The target is a CRM domain-containing protein from Gammaproteobacteria: MQLAEKQKPSEKQKKYLRSLAHGRDPVVLLGARSTGDSGLSAAAVAEMEVALKAHELVKVRARVGSRDERNAMFASLAERTGSTLVQRIGNVGVFYRPHRDKPRIILPAE

The starting antibody Fv, with heavy and light chains each numbered sequentially: VH: QVQLQESGPGLVKPSQTLSLTCSFSGFSFSTLVVIVGWIRQPSGKGLEWLAHIDTFDDKYYNPSLKSRLTISKDTSKNQVSLKITSVTAADTAVYFCAHFRGAIGGFDYWGQGTLVTVSS VL: DIQMTQSTSSLSASVGDRVTITCRASQSIFDALNWYQQKPGKAVKLLIYYADQLLSGVPSRFSGSGSGTDYTLTISSLQQEDFATYFCQQYYNHLYTFGQGTKLEIK

The predicted pose of the binder on its target:
């Protein structure tokens, strides 16, 4: 999708987003129960949609049994929400999706 | 359908431990990622966040009160409890429990509150 | 920690008036601000989150605005049921702090 590619941040922009995320707390918690696609329920995706709409840059904390399960969950979450995973540290993932019309986070040039 | 209700002793003597219980329905620690918190309000004053606890048993406390607070949950009973040790008259307040919605950073459902008076 | 200041503790207005209530943060909070309504004998009600997003079921006469450190709640045409105390709250970090409240009284 041409629009999705325009919204992906460059490596420089990802570094900016990581620095901005450093002081923020996780606002979405994903449960330990493995259900549905990669452990993501429809309710969990809906909560992530609300968080992305509100904040554009969202920390997600997940508790799952293995690193591979967590990485699959984060990848599925990014795909299903149209967001970009810009950082992964332990059980925390940082996701970015700018508002289409009026982004609240202003990224540095390229 | 989401409902929370606080229960507490009403009257507590200075230096004792205040114990509060929040019972809730319409959501469950066993089926969702849930966050429940405690807020208090002294008579004629503003709101003060005390603590919250989530499904993963992670606990967060107001740092000015942290040494006196203990939050815990009973998943099977859908209850959250708060203890405040060494109470004084300054702890006289209405105590609320509330569901915290992480996605919006806010307390979207509150109980009616329970008055606790610290007096001899 | 982040202090939230509502400089007006009490405000008098009439039904039909446009009312604004202000809230100032001691540092930038990047729109991480909520507004609550408290009426005697009633549960506290969340009205607005993320500075300007109306919670479902909140009347459209309520709106939020602002950025950085300065935020406002506006009631475009005051109704009898809007007599209440209004609190702002920041959630930029885990130390959730509330403003002192603004009591809206009807003349």
């Amino acid at each position: 999708m041409q629009l999705a590619e325009k919204q992906k941040p460059s490596e420089k922009q990802k570094k900016y987003l990581r620095s901005l995320a450093h002081g923020r707390d996780p606002v979405v918690l994903l449960g330990a129960r493995s259900t549905g696609d990669s452990g993501l329920s429809a309710a969990a995706v809906a909560e992530m949609e609300v968080a992305l709409k509100a904040h554009e840059l969202v920390k997600v904390r997940a508790r799952v049994g293995s690193r591979d399960e967590r990485n699959a969950m984060f990848a599925s979450l990014a795909e299903r929400t149209g967001s970009t995973l810009v950082q992964r540290i332990g059980n925390v993932g940082v996701f970015y999706r700018p508002h289409r019309d009026k982004p609240r986070i202003i990224l540095p040039a390229e | 359908q989401v409902q929370l209700q606080e229960s507490g002793p009403g009257l507590v003597k200075p230096s004792q431990t205040l114990s509060l219980t929040c019972s809730f329905s319409g959501f469950s620690f066993s089926t969702l990622v849930v966050i429940v918190g405690w807020i208090r309000q002294p008579s004629g004053k503003g709101l003060e966040w005390l603590a919250h606890i989530d499904t993963f048993d992670d606990k967060y406390y107001n740092p000015s009160l942290k040494s006196r607070l203990t939050i815990s949950k009973d998943t099977s009973k859908n209850q959250v409890s708060l203890k405040i040790t060494s109470v004084t008259a300054a702890d006289t307040a209405v105590y609320f429990c509330a569901h915290f919605r992480g996605a919006i950073g806010g307390f979207d459902y509150w109980g009616q509150g329970t008055l606790v008076t610290v007096s001899s | 920690d982040i202090q939230m200041t509502q400089s007006t503790s009490s405000l008098s207005a009439s039904v039909g008036d446009r009312v604004t209530i202000t809230c100032r943060a001691s540092q930038s909070i990047f729109d991480a601000l909520n507004w609550y309504q408290q009426k005697p004998g009633k549960a506290v009600k969340l009205l607005i989150y993320y500075a300007d997003q109306l919670l479902s079921g909140v009347p459209s006469r309520f709106s939020g605005s602002g950025s950085g450190t300065d935020y406002t709640l506006t009631i475009s045409s005051l109704q009898q049921e809007d007599f209440a105390t209004y609190f702002c709250q920041q959630y930029y970090n885990h130390l959730y702090t509330f403003g002192q409240g603004t009591k809206l009284e009807i003349k």

All structures and binding effects here are computed rather than measured, so they may be mistaken.

The first mutant, heavy A103V, ranks lower than the starting design, which stays the baseline. In CDR-H3, Ala103 sits against target Glu47 and Ala51 while its backbone hydrogen-bonds to target Val27 and His55. With valine, the complex cannot be modelled reliably. A branched side chain may be too bulky this close to the target's helix.

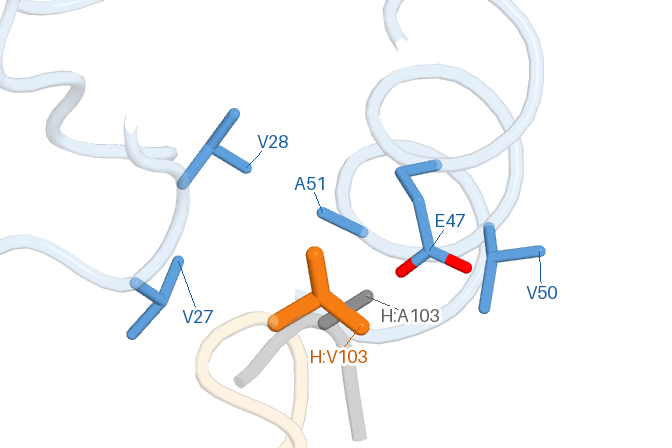
Heavy A103V near target Val27, Glu47 and Ala51, with the old side chain gray, the new one orange and target residues blue. Throughout, dashed lines are the polar contacts of just the one model drawn; the discussion ignores those that don't recur across predictions.

Light Y50I is a poorer predicted binder. This CDR-L2 tyrosine lies against target Ala54, His55 and Arg104 and hydrogen-bonds to the Ala54 backbone. Isoleucine offers neither a flat ring nor a hydroxyl, which may be why the mutant has no dependable placement.

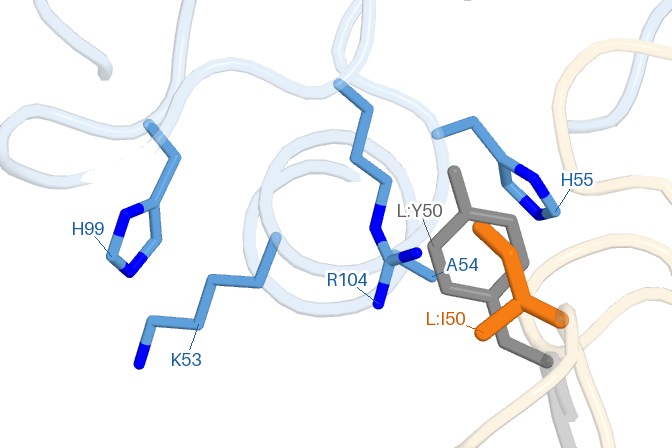
Light Y50I beside target Ala54, His55 and Arg104.

Light Y50L is also inferior by the score, and its binding mode is uncertain. Leucine branches farther from the backbone than isoleucine, yet it does not replace tyrosine either. Hydrophobicity alone seems insufficient here.

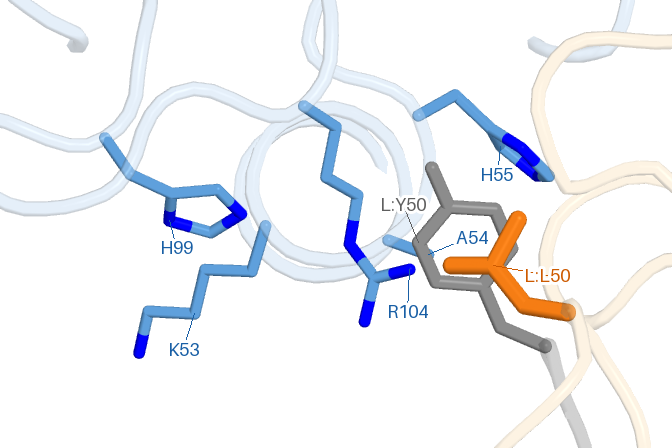
Light Y50L beside target Ala54, His55 and Arg104.

The double mutant heavy F56V/light D31T ranks lower. Heavy Phe56, in CDR-H2, covers target Leu29, Leu30, Gly31 and Arg63, and light Asp31, in CDR-L1, forms a salt bridge with target Arg104. Valine shrinks the packing surface and threonine removes the charge. Either could be responsible, and the new contacts cannot be trusted.

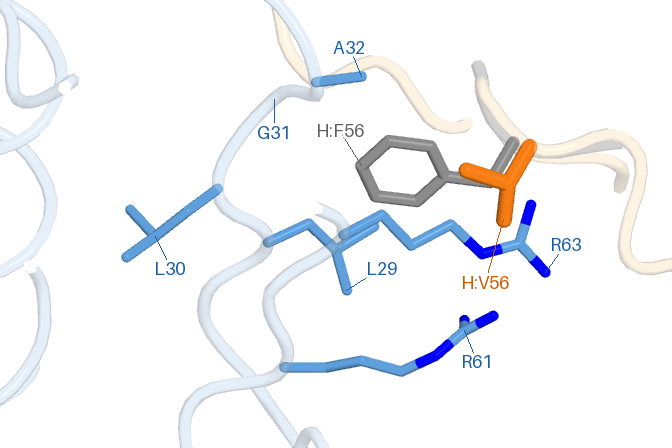
Heavy F56V overlaid on the baseline pose, near target Leu29, Gly31 and Arg63.

Heavy S30Y/A103L gives a poorer predicted binder. In the baseline, the backbone of CDR-H1 Ser30 hydrogen-bonds to target Arg33, but the mutant yields no reliable structure for comparison. Crowding by leucine at heavy 103 would agree with the valine result, although the new tyrosine may also contribute.

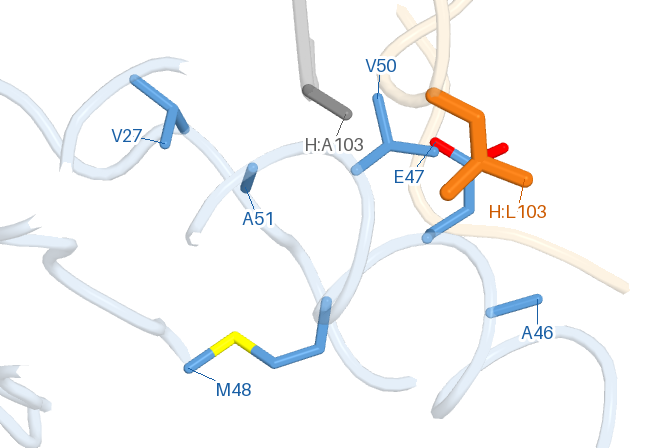
Heavy A103L overlaid on the baseline pose, near target Val27, Glu47 and Ala51.

With light Y50E, the design ranks lower and again lacks a convincing placement. A carboxylate could in principle pair with target Arg104, but it gives up the ring's broad surface. Glutamate, leucine and isoleucine all fall short, suggesting that the site favors tyrosine's aromatic shape, its hydroxyl or both.

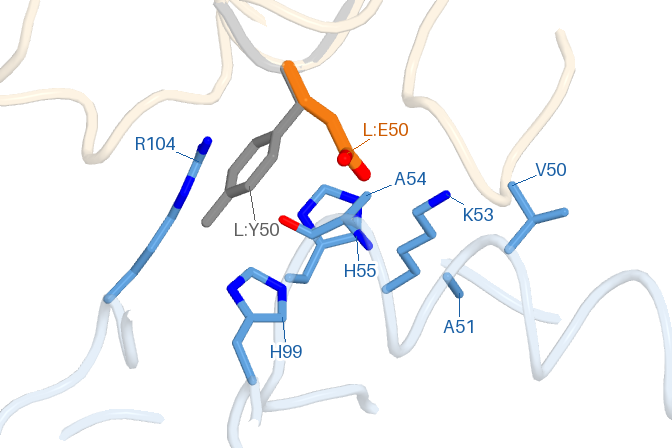
Light Y50E overlaid on the baseline pose, near target Ala54, His55 and Arg104.

Light Y96R ranks far higher and becomes the baseline. The tyrosine in CDR-L3 has no consistent contact with the target, whereas arginine forms a salt bridge with Asp25 in a target loop. Its long, positive side chain plausibly turns an idle position into an anchor. Heavy Phe56 also gains packing against neighboring target Pro26.

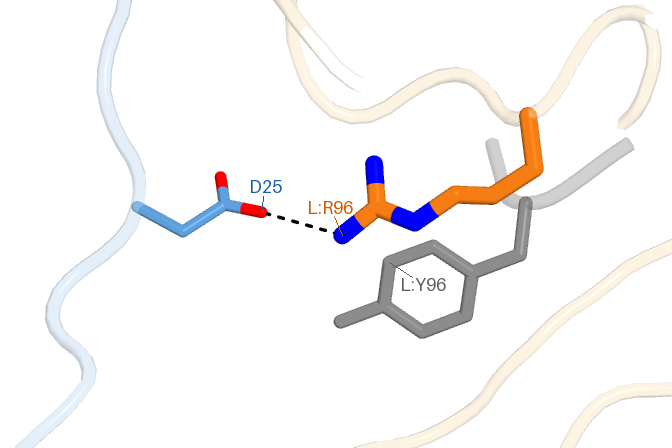
Light Y96R with target Asp25.

Heavy G105Y is far inferior to this new baseline by the score. The CDR-H3 glycine only grazes target His55, and the tyrosine mutant cannot be placed with confidence. Glycine may matter because it takes up so little room, or because it permits a loop shape that other residues resist.

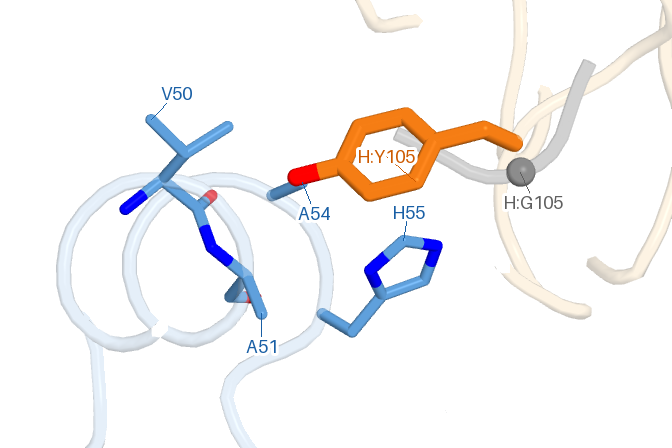
Heavy G105Y overlaid on the baseline pose, near target Val50, Ala51, Ala54 and His55.

Heavy F56W ranks lower. In the current baseline, the phenylalanine rests on target Pro26, Leu29 and Arg61. Tryptophan leaves Pro26 and adds target Leu30, Ala62 and Arg63, and the antibody shifts. Heavy Asp58 gains a salt bridge to target Arg63, but packing is lost between heavy Leu32 and target Glu47, heavy Val33 and target Val27, and light Asp31 and target Arg104. The larger ring appears to gain local contact at the expense of the overall fit.

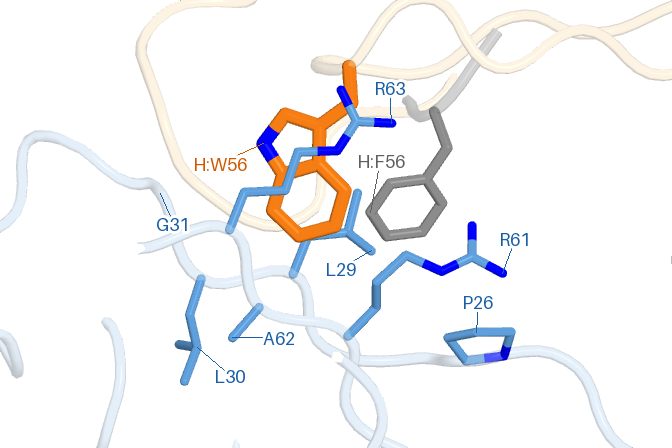
Heavy F56W among target Pro26, Leu29, Leu30, Arg61 and Arg63.

Heavy I104S makes a much poorer predicted binder. This CDR-H3 isoleucine only brushes target Val50 and His55, and serine holds no lasting contact. The antibody moves, and heavy Leu32 separates from target Glu47. These small losses hardly explain so large a drop, so isoleucine's hydrophobic bulk may be supporting the loop itself.

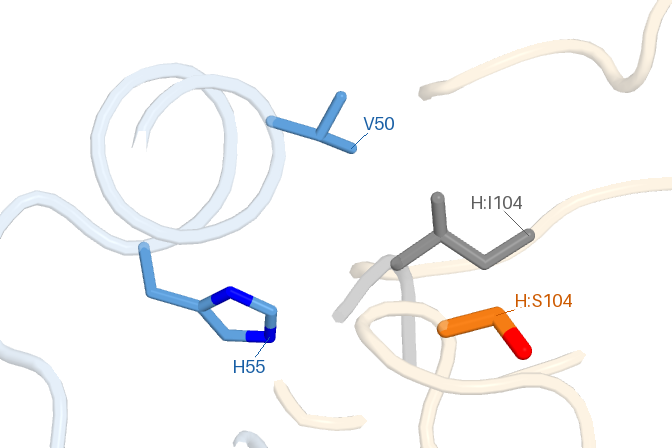
Heavy I104S near target Val50 and His55.

Light D52A/Q53R is superior by the score, and both CDR-L2 mutations are carried forward. Alanine gives up the salt bridge from light Asp52 to target Arg104. Meanwhile, where light Gln53 makes only glancing contact, arginine hydrogen-bonds to the backbones of target Ala54 and Lys102 and lies against His99. Light Gly66 also gains a backbone hydrogen bond to target Arg104, and light Tyr91 gains packing on target His55. The gains seem to outweigh the lost bridge, though this mutant alone cannot apportion the credit.

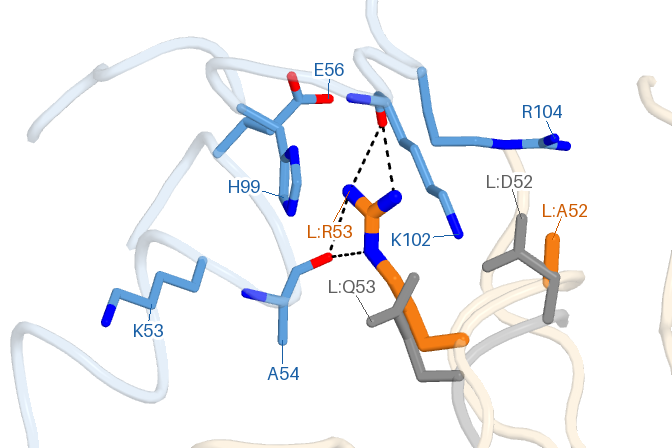
Light D52A/Q53R near target Ala54, His99, Lys102 and Arg104.

Heavy F100S/light Y92S ranks higher, and the pair joins the baseline. Heavy 100, in CDR-H3, has no persistent target contact before or after, and light 92, in CDR-L3, just skims target Gly23 either way. Nearby, light His94 gains packing on target Gly23 and Arg24, while light Asn93 loses a backbone hydrogen bond to Gly23. Removing the rings may let the loops settle differently, but the contacts give no clear explanation, and neither mutation is tested alone.

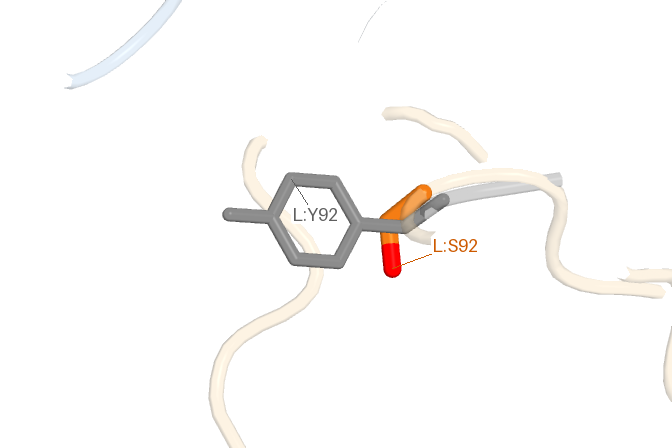
Light Y92S, with no target residue near enough to draw.

The reversion light R53Q is a poorer predicted binder. In this baseline, arginine hydrogen-bonds to the backbones of target Lys53, Ala54 and Lys102 and leans on His99. The shorter, neutral glutamine keeps only marginal contacts, and light Asp31 stops packing against target Arg104. This single mutation shows that light Arg53 contributes in its own right.

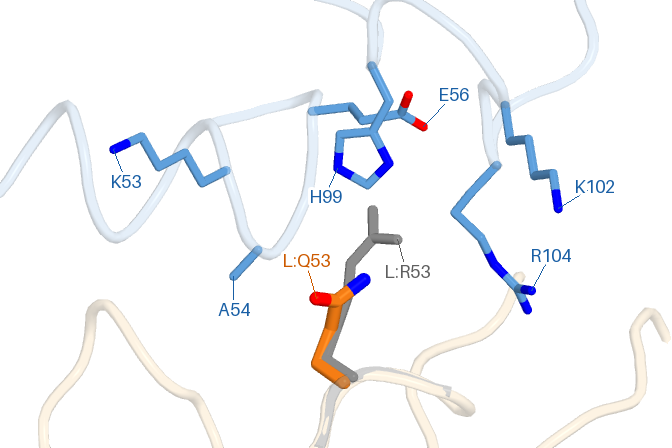
Light R53Q near target Lys53, Ala54, His99 and Lys102.

Light D31G/R53K is inferior by the score. Glycine loses the aspartate's salt bridge and packing with target Arg104. Lysine preserves arginine's charge but hydrogen-bonds only to the backbone of target Lys53, probably because its amine cannot span carbonyls as a guanidinium group can. Light Y50's ring also picks up target Glu56 and His99, and the residue trades a hydrogen bond with target Arg24 for one with Glu56. Either mutation could account for the decline.

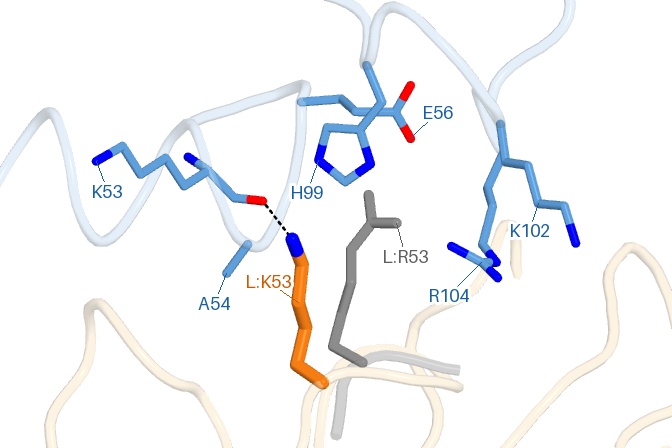
Light R53K near target Lys53, Ala54, Glu56, His99 and Lys102.

Light N93H ranks lower. In CDR-L3, histidine packs against target Gly23, which asparagine scarcely reaches, but target Arg24 loses both its hydrogen bond with light Tyr50 and its packing with light His94. As with heavy F56W, a larger side chain seems to disturb more than it adds.

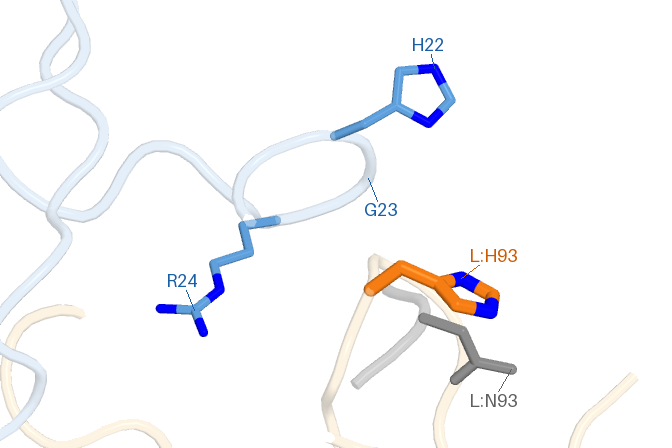
Light N93H beside target His22, Gly23 and Arg24.

The best design overall carries heavy F100S and light D52A/Q53R/Y92S/Y96R. It ranks far higher than the start, and its interface is predicted with confidence.

Its sequence is: VH: QVQLQESGPGLVKPSQTLSLTCSFSGFSFSTLVVIVGWIRQPSGKGLEWLAHIDTFDDKYYNPSLKSRLTISKDTSKNQVSLKITSVTAADTAVYFCAHSRGAIGGFDYWGQGTLVTVSS VL: DIQMTQSTSSLSASVGDRVTITCRASQSIFDALNWYQQKPGKAVKLLIYYAARLLSGVPSRFSGSGSGTDYTLTISSLQQEDFATYFCQQYSNHLRTFGQGTKLEIK

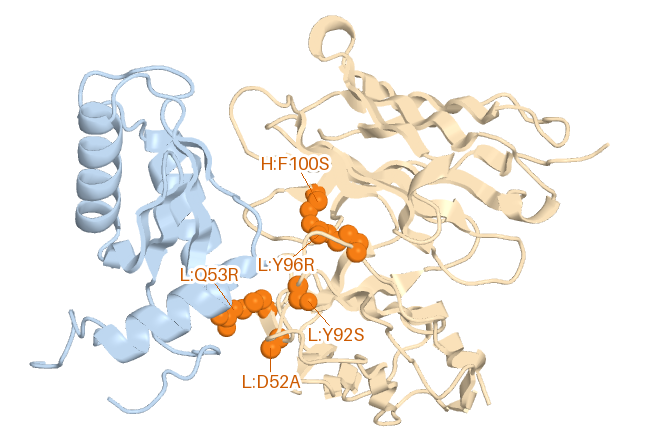
The final complex, with the target pale blue, the antibody pale orange and the side chains that differ from the start as orange spheres.

Against this target, the predictions favor well-placed charged side chains. The clearest cases are arginine at light 96, paired with target Asp25, and arginine at light 53, reaching the backbones of target Lys53, Ala54 and Lys102. The modelled interface also retains salt bridges from light Asp31 to target Arg104, heavy Asp58 to target Arg61, and heavy Arg101 to target Glu47, though none of these is tested alone.

For packing, the predictions prefer tyrosine at light 50 against target Ala54, His55 and Arg104, and phenylalanine at heavy 56 over Pro26, Leu29 and Arg61. Along the target helix from Glu47 to His55, they favor a small alanine at heavy 103, a hydrophobic isoleucine at 104 and glycine at 105. They argue against enlarging heavy 103 or 105, making heavy 104 small and polar, replacing the light 50 ring with an aliphatic or acidic side chain, and adding bulk at heavy 56 or light 93 that costs contacts elsewhere.